# A nanobody against ribosomal protein L18

The surface this nanobody covers is a stretch of helix and its neighbouring loops, where alanines and larger nonpolar side chains lie among charged ones. It belongs to the 50S ribosomal protein L18 from the Elliptochloris clade.

Target sequence: MRKLPPVSKPYHLYVWFSNKNVSSQIVRKADGYTIVAASTAERAVREGLEKTADVRAAGRVGEVLAQRATAAEIPAVHWIRKRGQRFHGKVKEFITSMRAAGLPLN

Starting nanobody: EVQLQASGGGLVQAGGSLRLSCAASRSLFDFLVMGWYRQAPGKQRELVASITIGGKEFYPDSVKGRFAISRDNAENTVYLQMNSLKPEDTAVYYCNTFDFGIEEFWGQGTQVTVSS

Predicted starting complex, target first:
């Protein structure tokens, strides 16, 4: 009988950027289910933005994702960084805005 | 590498005020976000206030207008002014910082108890 390892970081954050949008999701590690997501592809998210894929848009998506995560009782997220993502520009603004809105990393 | 010392908790009557302090072992300019969280027994930790390095502040609706975050960069200290306290504000309060190196630092909690 095999013992499962302890689950210490059950919520995984993914962030990605296209020419048109900033997108994100929080996935439950145990079964791969997407609990919440936020993207500038949503009308409610892009409302009031002049552009949907720039640094300001990244901050907006980060803030919205944090609000949705809080409503879903997600206390922290483990950021799964894509190879080559550096902490500057859109990535930095997304993460900083998410953090400021109350969703810490773990 | 970063030590955060939270203090100023205590027992206060409903309607009263308290000011929490969080002294950091490093310059506050090292942090992108500084904040206060609270956790009541049986509940999840929740944000009560944050401030970015650029001065943008965030508050949940439950404390907006009653709590104010501030900082003293010369003393490397972040404050939480809590006014019009309610029994529902009873919790352990934690300060937290997030730096340019993508690291979270948490202080030890300070108990706030609001009696009716």
């Amino acid at each position: 009988m095999r013992k499962l390892p302890p689950v210490s970081k059950p919520y995984h954050l993914y962030v990605w950027f296209s020419n048109k949008n900033v997108s994100s999701q929080i996935v439950r590690k145990a079964d791969g289910y997407t609990i919440v997501a936020a993207s500038t592809a949503e009308r409610a998210v892009r409302e009031g933005l002049e552009k949907t894929a720039d640094v300001r848009a990244a901050g907006r998506v980060g803030e919205v994702l944090a609000q949705r995560a809080t409503a879903a009782e997600i206390p922290a997220v483990h950021w799964i960084r894509k190879r080559g993502q550096r902490f500057h520009g859109k990535v930095k603004e997304f993460i900083t805005s998410m953090r400021a809105a109350g969703l810490p990393l773990n | 590498e970063v030590q955060l010392q939270a203090s100023g908790g205590g027992l206060v009557q409903a309607g009263g005020s308290l000011r929490l302090s969080c002294a950091a072992s490093r310059s506050l300019f090292d942090f992108l976000v500084m904040g206060w969280y609270r956790q009541a027994p049986g509940k999840q930790r929740e944000l009560v206030a944050s401030i970015t390095i650029g001065g943008k502040e965030f508050y949940p609706d439950s404390v907006k207008g009653r709590f104010a975050i501030s900082r003293d960069n010369a003393e490397n200290t972040v404050y939480l002014q809590m006014n019009s306290l309610k029994p529902e504000d009873t919790a352990v309060y934690y300060c937290n910082t997030f730096d340019f190196g993508i690291e979270e630092f948490w202080g030890q909690g300070t108990q706030v108890t609001v009696s009716s």

All structures and effects on binding described here come from computation, and none from laboratory measurement. Numbering runs sequentially along each chain and follows no antibody scheme. Every change is in the binder and is made to the best design so far, initially the starting nanobody.

## Around the target's Arg99 and Ala100

V33I enlarges a CDR1 valine that rests against the target's Arg99 and Ala100. The model suggests that this leaves affinity far lower than before. No reliable pose emerges, perhaps because there is no room for another methyl group.

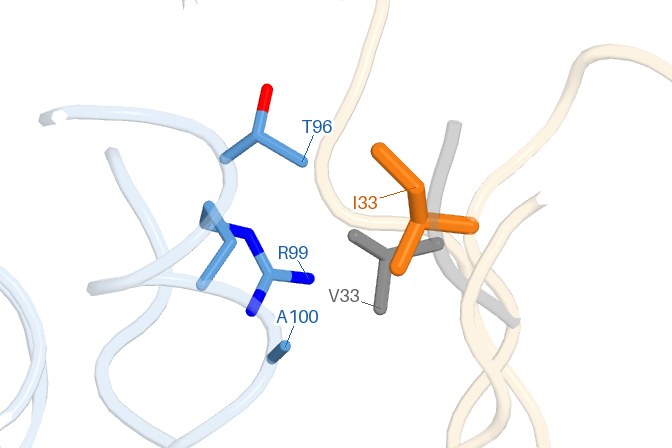
V33I is overlaid on the earlier pose near the target's Thr96, Arg99 and Ala100, with the old side chain gray, the new one orange and target residues blue. The close-ups each come from a single predicted structure, whose polar contacts are dashed; the text goes by what most predictions agree on, which may be fewer bonds.

F58Y adds a hydroxyl to a CDR2 ring lying against the target's Glu63, Ala100 and Ala101. The computed effect on binding is favorable, and this becomes the best design so far. Tyr58 touches the same residues, so the contacts do not explain the gain, although a polar tip may suit the neighbourhood of a glutamate.

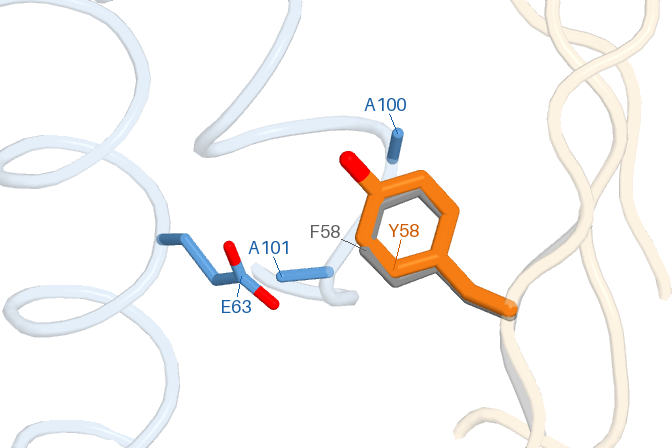
F58Y is shown with the target's Glu63, Ala100 and Ala101.

N96G removes a CDR3 side chain that hydrogen-bonds to the target's Arg99. By prediction, the binder is now much inferior to the best design so far. The model cannot place it with confidence. Glycine has no side chain to accept that bond and may also loosen the base of the loop.

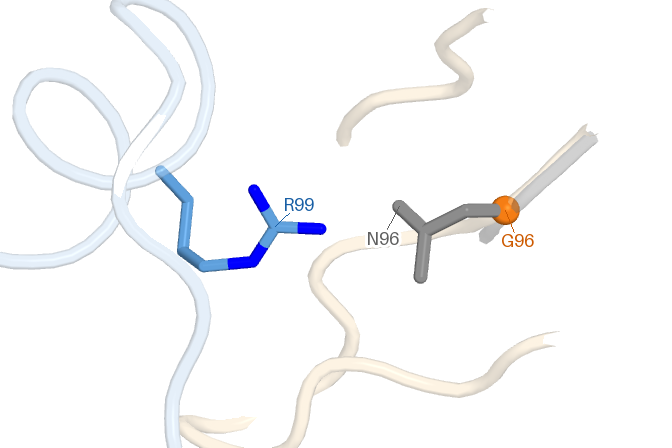
N96G is overlaid on the earlier pose beside the target's Arg99.

## The CDR loops and the nonpolar patch

F98L+D99T+I102L+E104D reworks CDR3. Phe98 lies against the target's Phe87, Ile95, Arg99 and Leu105, and Ile102 against its Trp79 and Phe87. Glu104 forms a salt bridge with the target's Arg99, touches Pro104 and Leu105, and hydrogen-bonds to the Leu105 backbone; the binder's Asp99 has no lasting contact. The combination is predicted to be severely detrimental. The binder shifts, none of the new residues holds a contact, and Leu32, Val33 and Tyr37 lose interactions too. Removing the Phe98 ring is a plausible cause, but no change is isolated.

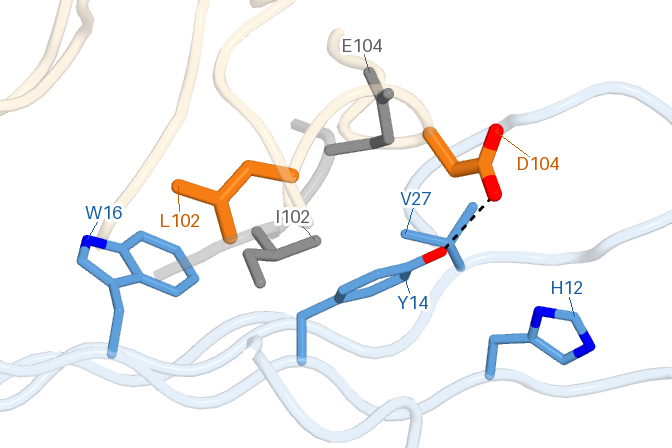
E104D and I102L are shown with the old binder laid onto the new pose, near the target's His12, Tyr14, Trp16 and Val27.

V33N puts an amide in place of the valine touching the target's Arg99 and Ala100. Modelled binding is much weaker, with no dependable pose. Since isoleucine also fares badly, the site probably needs both the small size and the nonpolar character of valine.

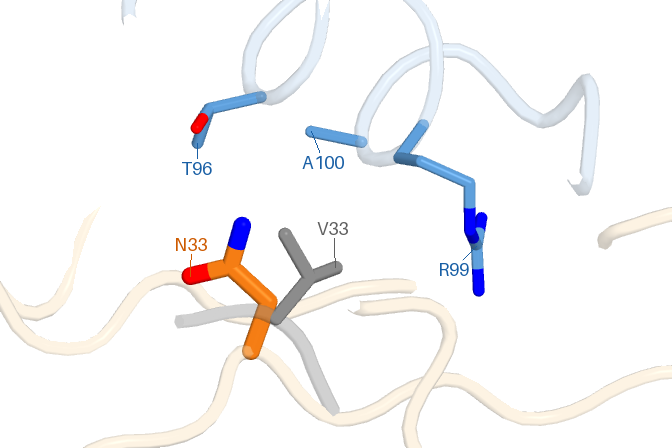
V33N is overlaid on the earlier pose near the target's Thr96, Arg99 and Ala100.

L32S+Y58W+F98Y+G101A alters all three CDRs. Leu32 touches the target's Phe87 and Lys92, Tyr58 its alanine pair and Glu63, and Phe98 the patch around its Ile95; the binder's Gly101 has no stable contact. The model suggests a steep fall in affinity and finds no convincing arrangement. Lost packing at position 32 or crowding by the larger rings could each contribute.

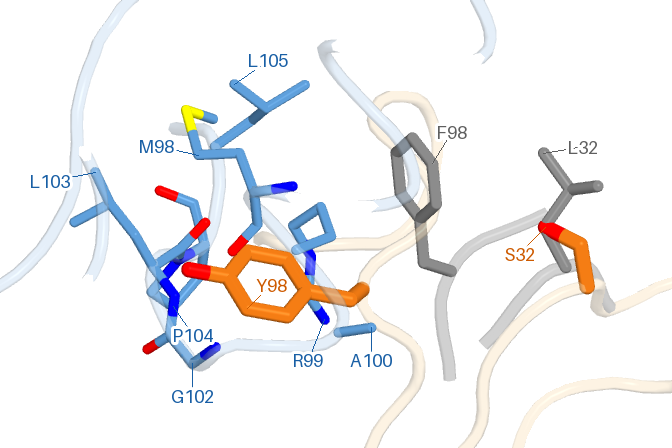
F98Y and L32S are overlaid on the earlier pose, with target residues including Arg99, Pro104 and Leu105.

S50R replaces a CDR2 serine that touches the target's Ala100 and hydrogen-bonds to its backbone. The computed verdict is strongly unfavorable, and the pose is uncertain. A long, charged arginine probably cannot fit where serine approaches the backbone so closely.

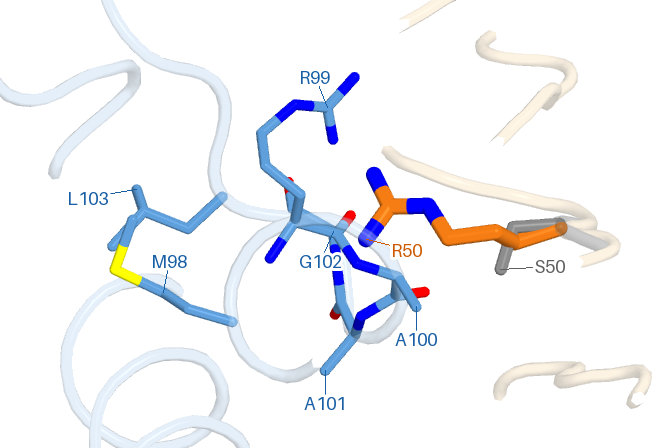
S50R is overlaid on the earlier pose near the target's Arg99, Ala100 and Ala101.

F29D+I53L+D99G+E104D changes three positions with no lasting target contact and shortens Glu104, which pairs with the target's Arg99 and reaches its Pro104 and Leu105. The result is predicted to be superior and becomes the best design so far, with Tyr58 retained. Asp104 keeps only the salt bridge, and the other new residues remain out of contact. The binder's Lys56 gains a salt bridge to the target's Glu63, while Val33, Tyr37 and Trp106 each give up an interaction. The new charge pair may outweigh those losses, but no single change can take the credit.

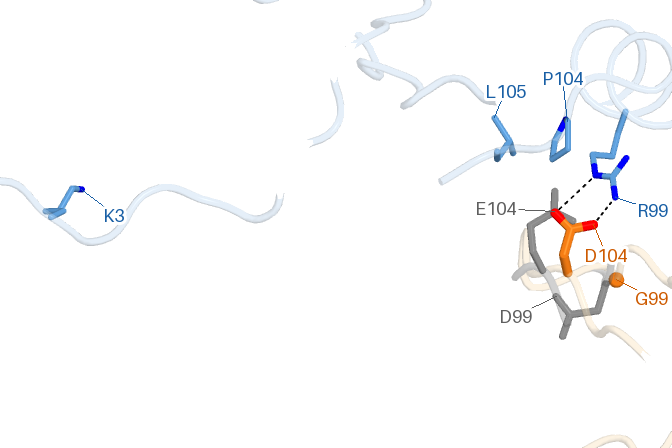
E104D and D99G are shown with the target's Lys3, Arg99, Pro104 and Leu105.

## The target's Phe87 and Glu63

I102G strips away the CDR3 side chain resting on the target's Phe87. For binding, this is expected to be highly detrimental. Gly102 only grazes the target's Phe87 and Leu105, suggesting that this patch needs a nonpolar side chain to cover it.

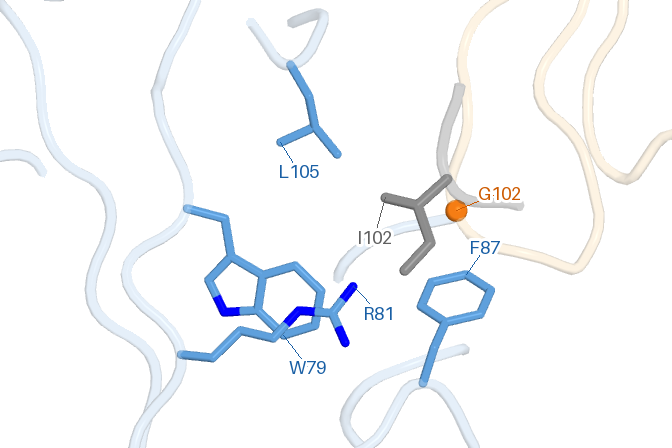
I102G is shown with the target's Trp79, Arg81, Phe87 and Leu105.

L32N+T52N+N96S+F98L changes Leu32 and Phe98, which both touch the target's Phe87, along with Asn96, bonded to its Arg99, and Thr52, which brushes its Ala100. Predicted binding is far weaker, and no trustworthy pose remains. Nonpolar packing and hydrogen bonding are probably disturbed together, so the cause cannot be narrowed down.

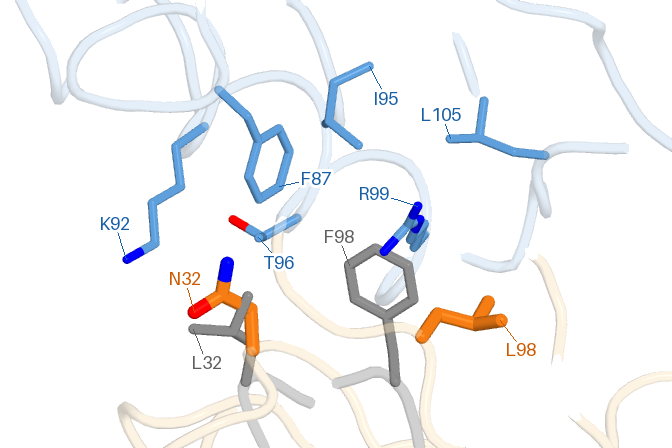
F98L and L32N are shown with target residues including Phe87, Lys92, Ile95 and Arg99.

K56D reverses the charge of the CDR2 lysine paired with the target's Glu63. The model puts affinity far lower than before. Asp56 makes no lasting contact, although Val33 regains its touch on the target's Arg99. An attraction has probably become a repulsion between two acids.

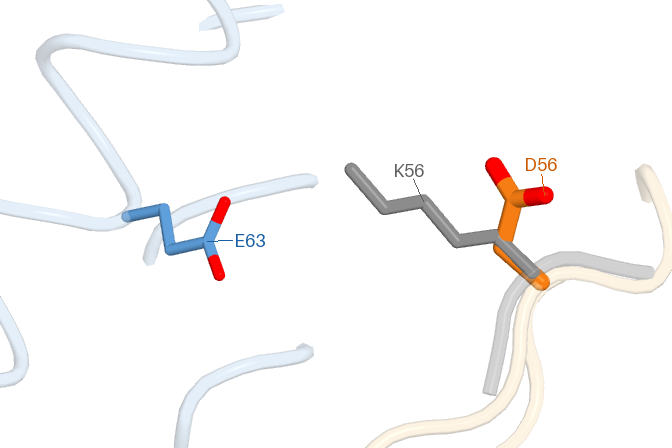
K56D is shown with the target's Glu63.

I102P substitutes proline for the isoleucine on the target's Phe87. The predicted effect is very unfavorable. Pro102 merely skims the target's Leu105. The Lys56 salt bridge and the contact between the binder's Phe100 and the target's Lys92 disappear, while Val33, Tyr37 and Asp104 gain interactions. Like glycine, proline leaves Phe87 without this partner, and it may also distort the loop.

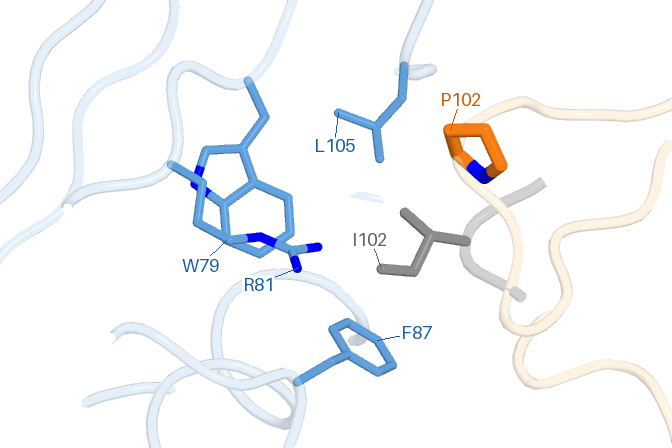
I102P is shown with the target's Trp79, Arg81, Phe87 and Leu105.

K56F exchanges the lysine paired with the target's Glu63 for an uncharged ring. In the model, this binder is inferior to the best design so far. Phe56 finds no steady partner, Gln44 loses its bond to the backbone of the target's Glu73, and Phe98 leaves the target's Phe87. The smaller penalty than with aspartate fits an attraction lost without repulsion added.

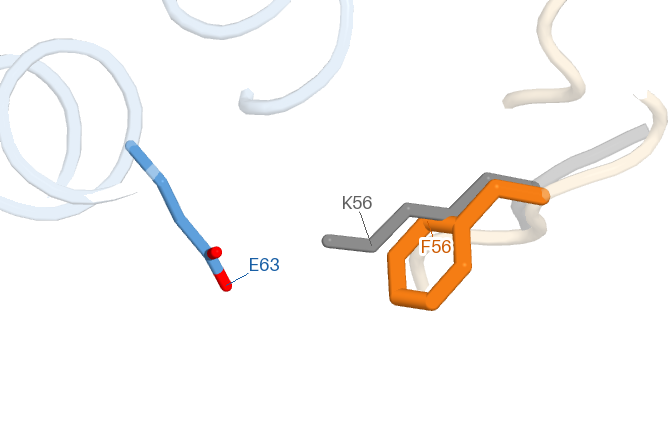
K56F is shown with the target's Glu63.

## CDR3 and the target's Arg99

L32F+N96T+I102L+D104E changes Leu32 and Ile102, both on the target's Phe87, and Asn96 and Asp104, both bonded to its Arg99. The set is computed to be detrimental. Each replacement keeps its predecessor's contacts, and Glu104 again reaches the target's Pro104 and Leu105. Val33 and Tyr37 gain interactions, while the binder's Phe100 leaves the target's Lys92. The contacts offer no clear explanation for the decline.

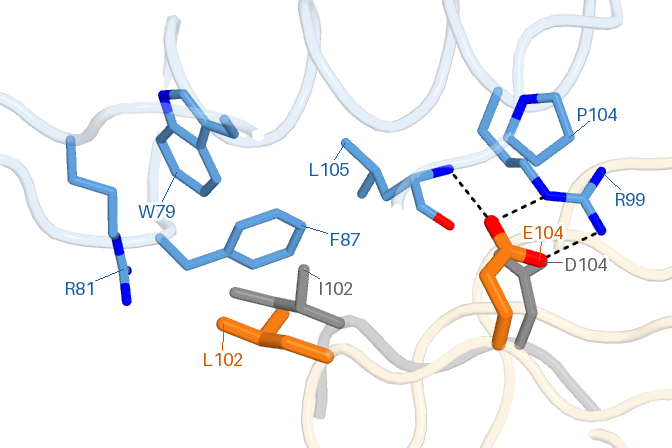
D104E and I102L are shown with target residues including Phe87, Arg99, Pro104 and Leu105.

D104M replaces the aspartate paired with the target's Arg99 by a neutral side chain. Binding is expected to be much weaker, and the model settles on no firm pose. Both aspartate and glutamate can form the salt bridge, so negative charge is probably what matters most here.

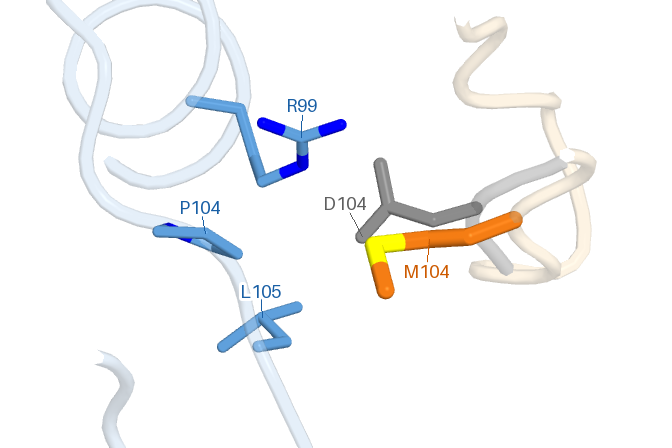
D104M is shown with the target's Arg99, Pro104 and Leu105.

D29F+Y58F+G99D+D104E restores starting residues, leaving Leu53 as the only difference. Tyr58 touches the target's Glu63 and alanine pair, Asp104 pairs with its Arg99, and the binder's Asp29 and Gly99 make no steady contact. The model suggests lower affinity than before. Phe58 keeps the ring's contacts, and Glu104, Val33, Tyr37 and Trp106 recover earlier ones, so a broader interface need not be a better one. Losing the tyrosine hydroxyl may contribute, given its earlier predicted benefit.

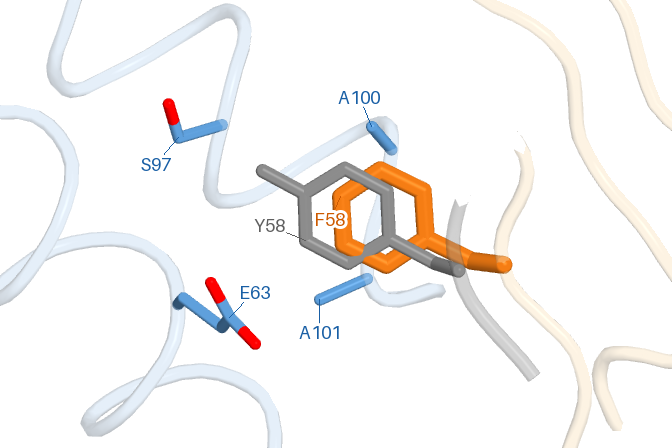
Y58F is shown with the target's Glu63, Ser97, Ala100 and Ala101.

Y58R+F98I+I102H+D104Y replaces the ring on the target's alanine pair, two side chains on its Phe87, and the acid paired with its Arg99. The computed call is strongly unfavorable, with no credible pose. Losing the acid could be enough, as D104M suggests, but the other changes may add to the damage.

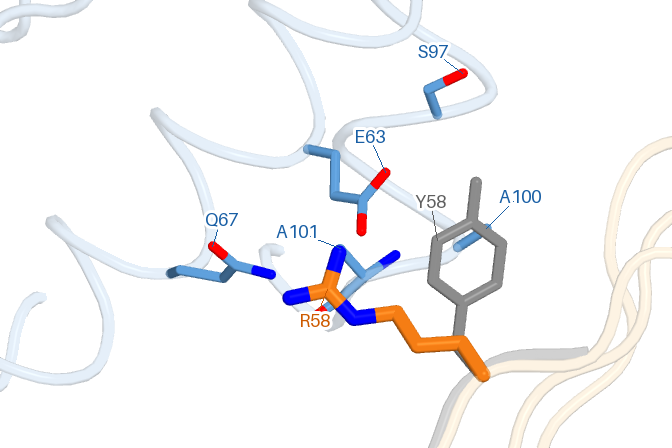
Y58R is overlaid on the earlier pose near target residues including Glu63, Ala100 and Ala101.

F98E puts an acid in place of the ring contacting the target's Phe87, Ile95, Arg99 and Leu105. The binder is predicted to be far inferior to the best design so far. Glu98 forms a salt bridge with Arg99 but abandons the nonpolar residues, and the binder's Tyr37 and Asn96 lose their hydrogen bonds to that arginine. The new charge pair apparently cannot repay those losses.

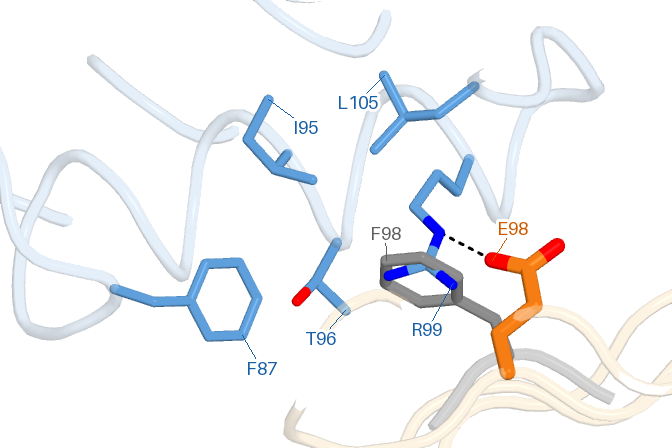
F98E is shown with target residues including Phe87, Ile95, Arg99 and Leu105.

I102W enlarges the side chain resting on the target's Phe87. The modelled effect on binding is detrimental. Trp102 also reaches the target's Trp79, Arg81, Ile95 and Leu105, but Leu32, Gln44 and Phe98 each lose an interaction. Its bulk probably displaces neighbours, although it costs less than glycine or proline.

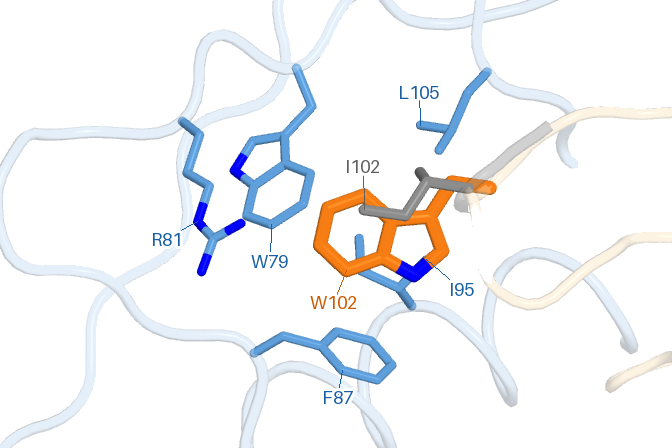
I102W is shown with the target's Trp79, Arg81, Phe87, Ile95 and Leu105.

## The whole interface

The best design overall carries F29D+I53L+F58Y+D99G+E104D. Its interface is modelled with confidence, and it is predicted to bind far better than the starting nanobody.

Final nanobody: EVQLQASGGGLVQAGGSLRLSCAASRSLDDFLVMGWYRQAPGKQRELVASITLGGKEYYPDSVKGRFAISRDNAENTVYLQMNSLKPEDTAVYYCNTFGFGIEDFWGQGTQVTVSS

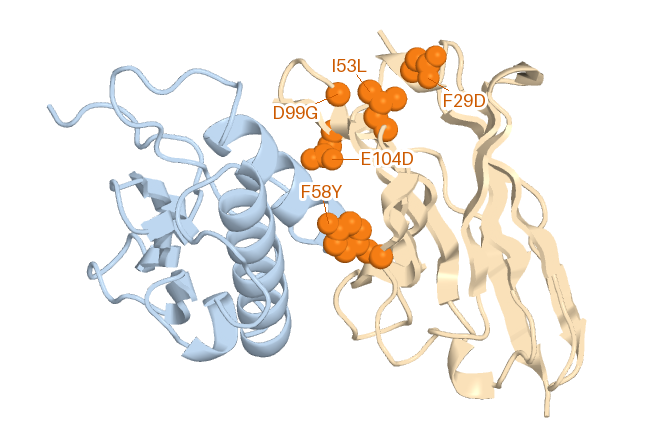
The final complex is shown with the target pale blue, the binder pale orange and the changed side chains as orange spheres.

The predictions favor a binder that surrounds the target's Arg99 with an acid at position 104 and hydrogen bonds from Tyr37 and Asn96. Beside it, the target's Phe87, Ile95 and Leu105 call for nonpolar cover, centred on the Phe98 ring, with medium-sized Leu32 and Ile102 against Phe87. Near the target's Ala100, the small Val33 and Ser50 are preferred, along with tyrosine at position 58, while Lys56 supplies a positive partner for the target's Glu63.

The predictions disfavor larger side chains at binder positions 33 and 50, a polar one at 33, glycine at 96, an acid at 98, and loss of charge at 56 or 104. At position 102, glycine and proline appear to cover too little and tryptophan to take too much room. Extra contacts are a poor guide when they come at the expense of existing ones.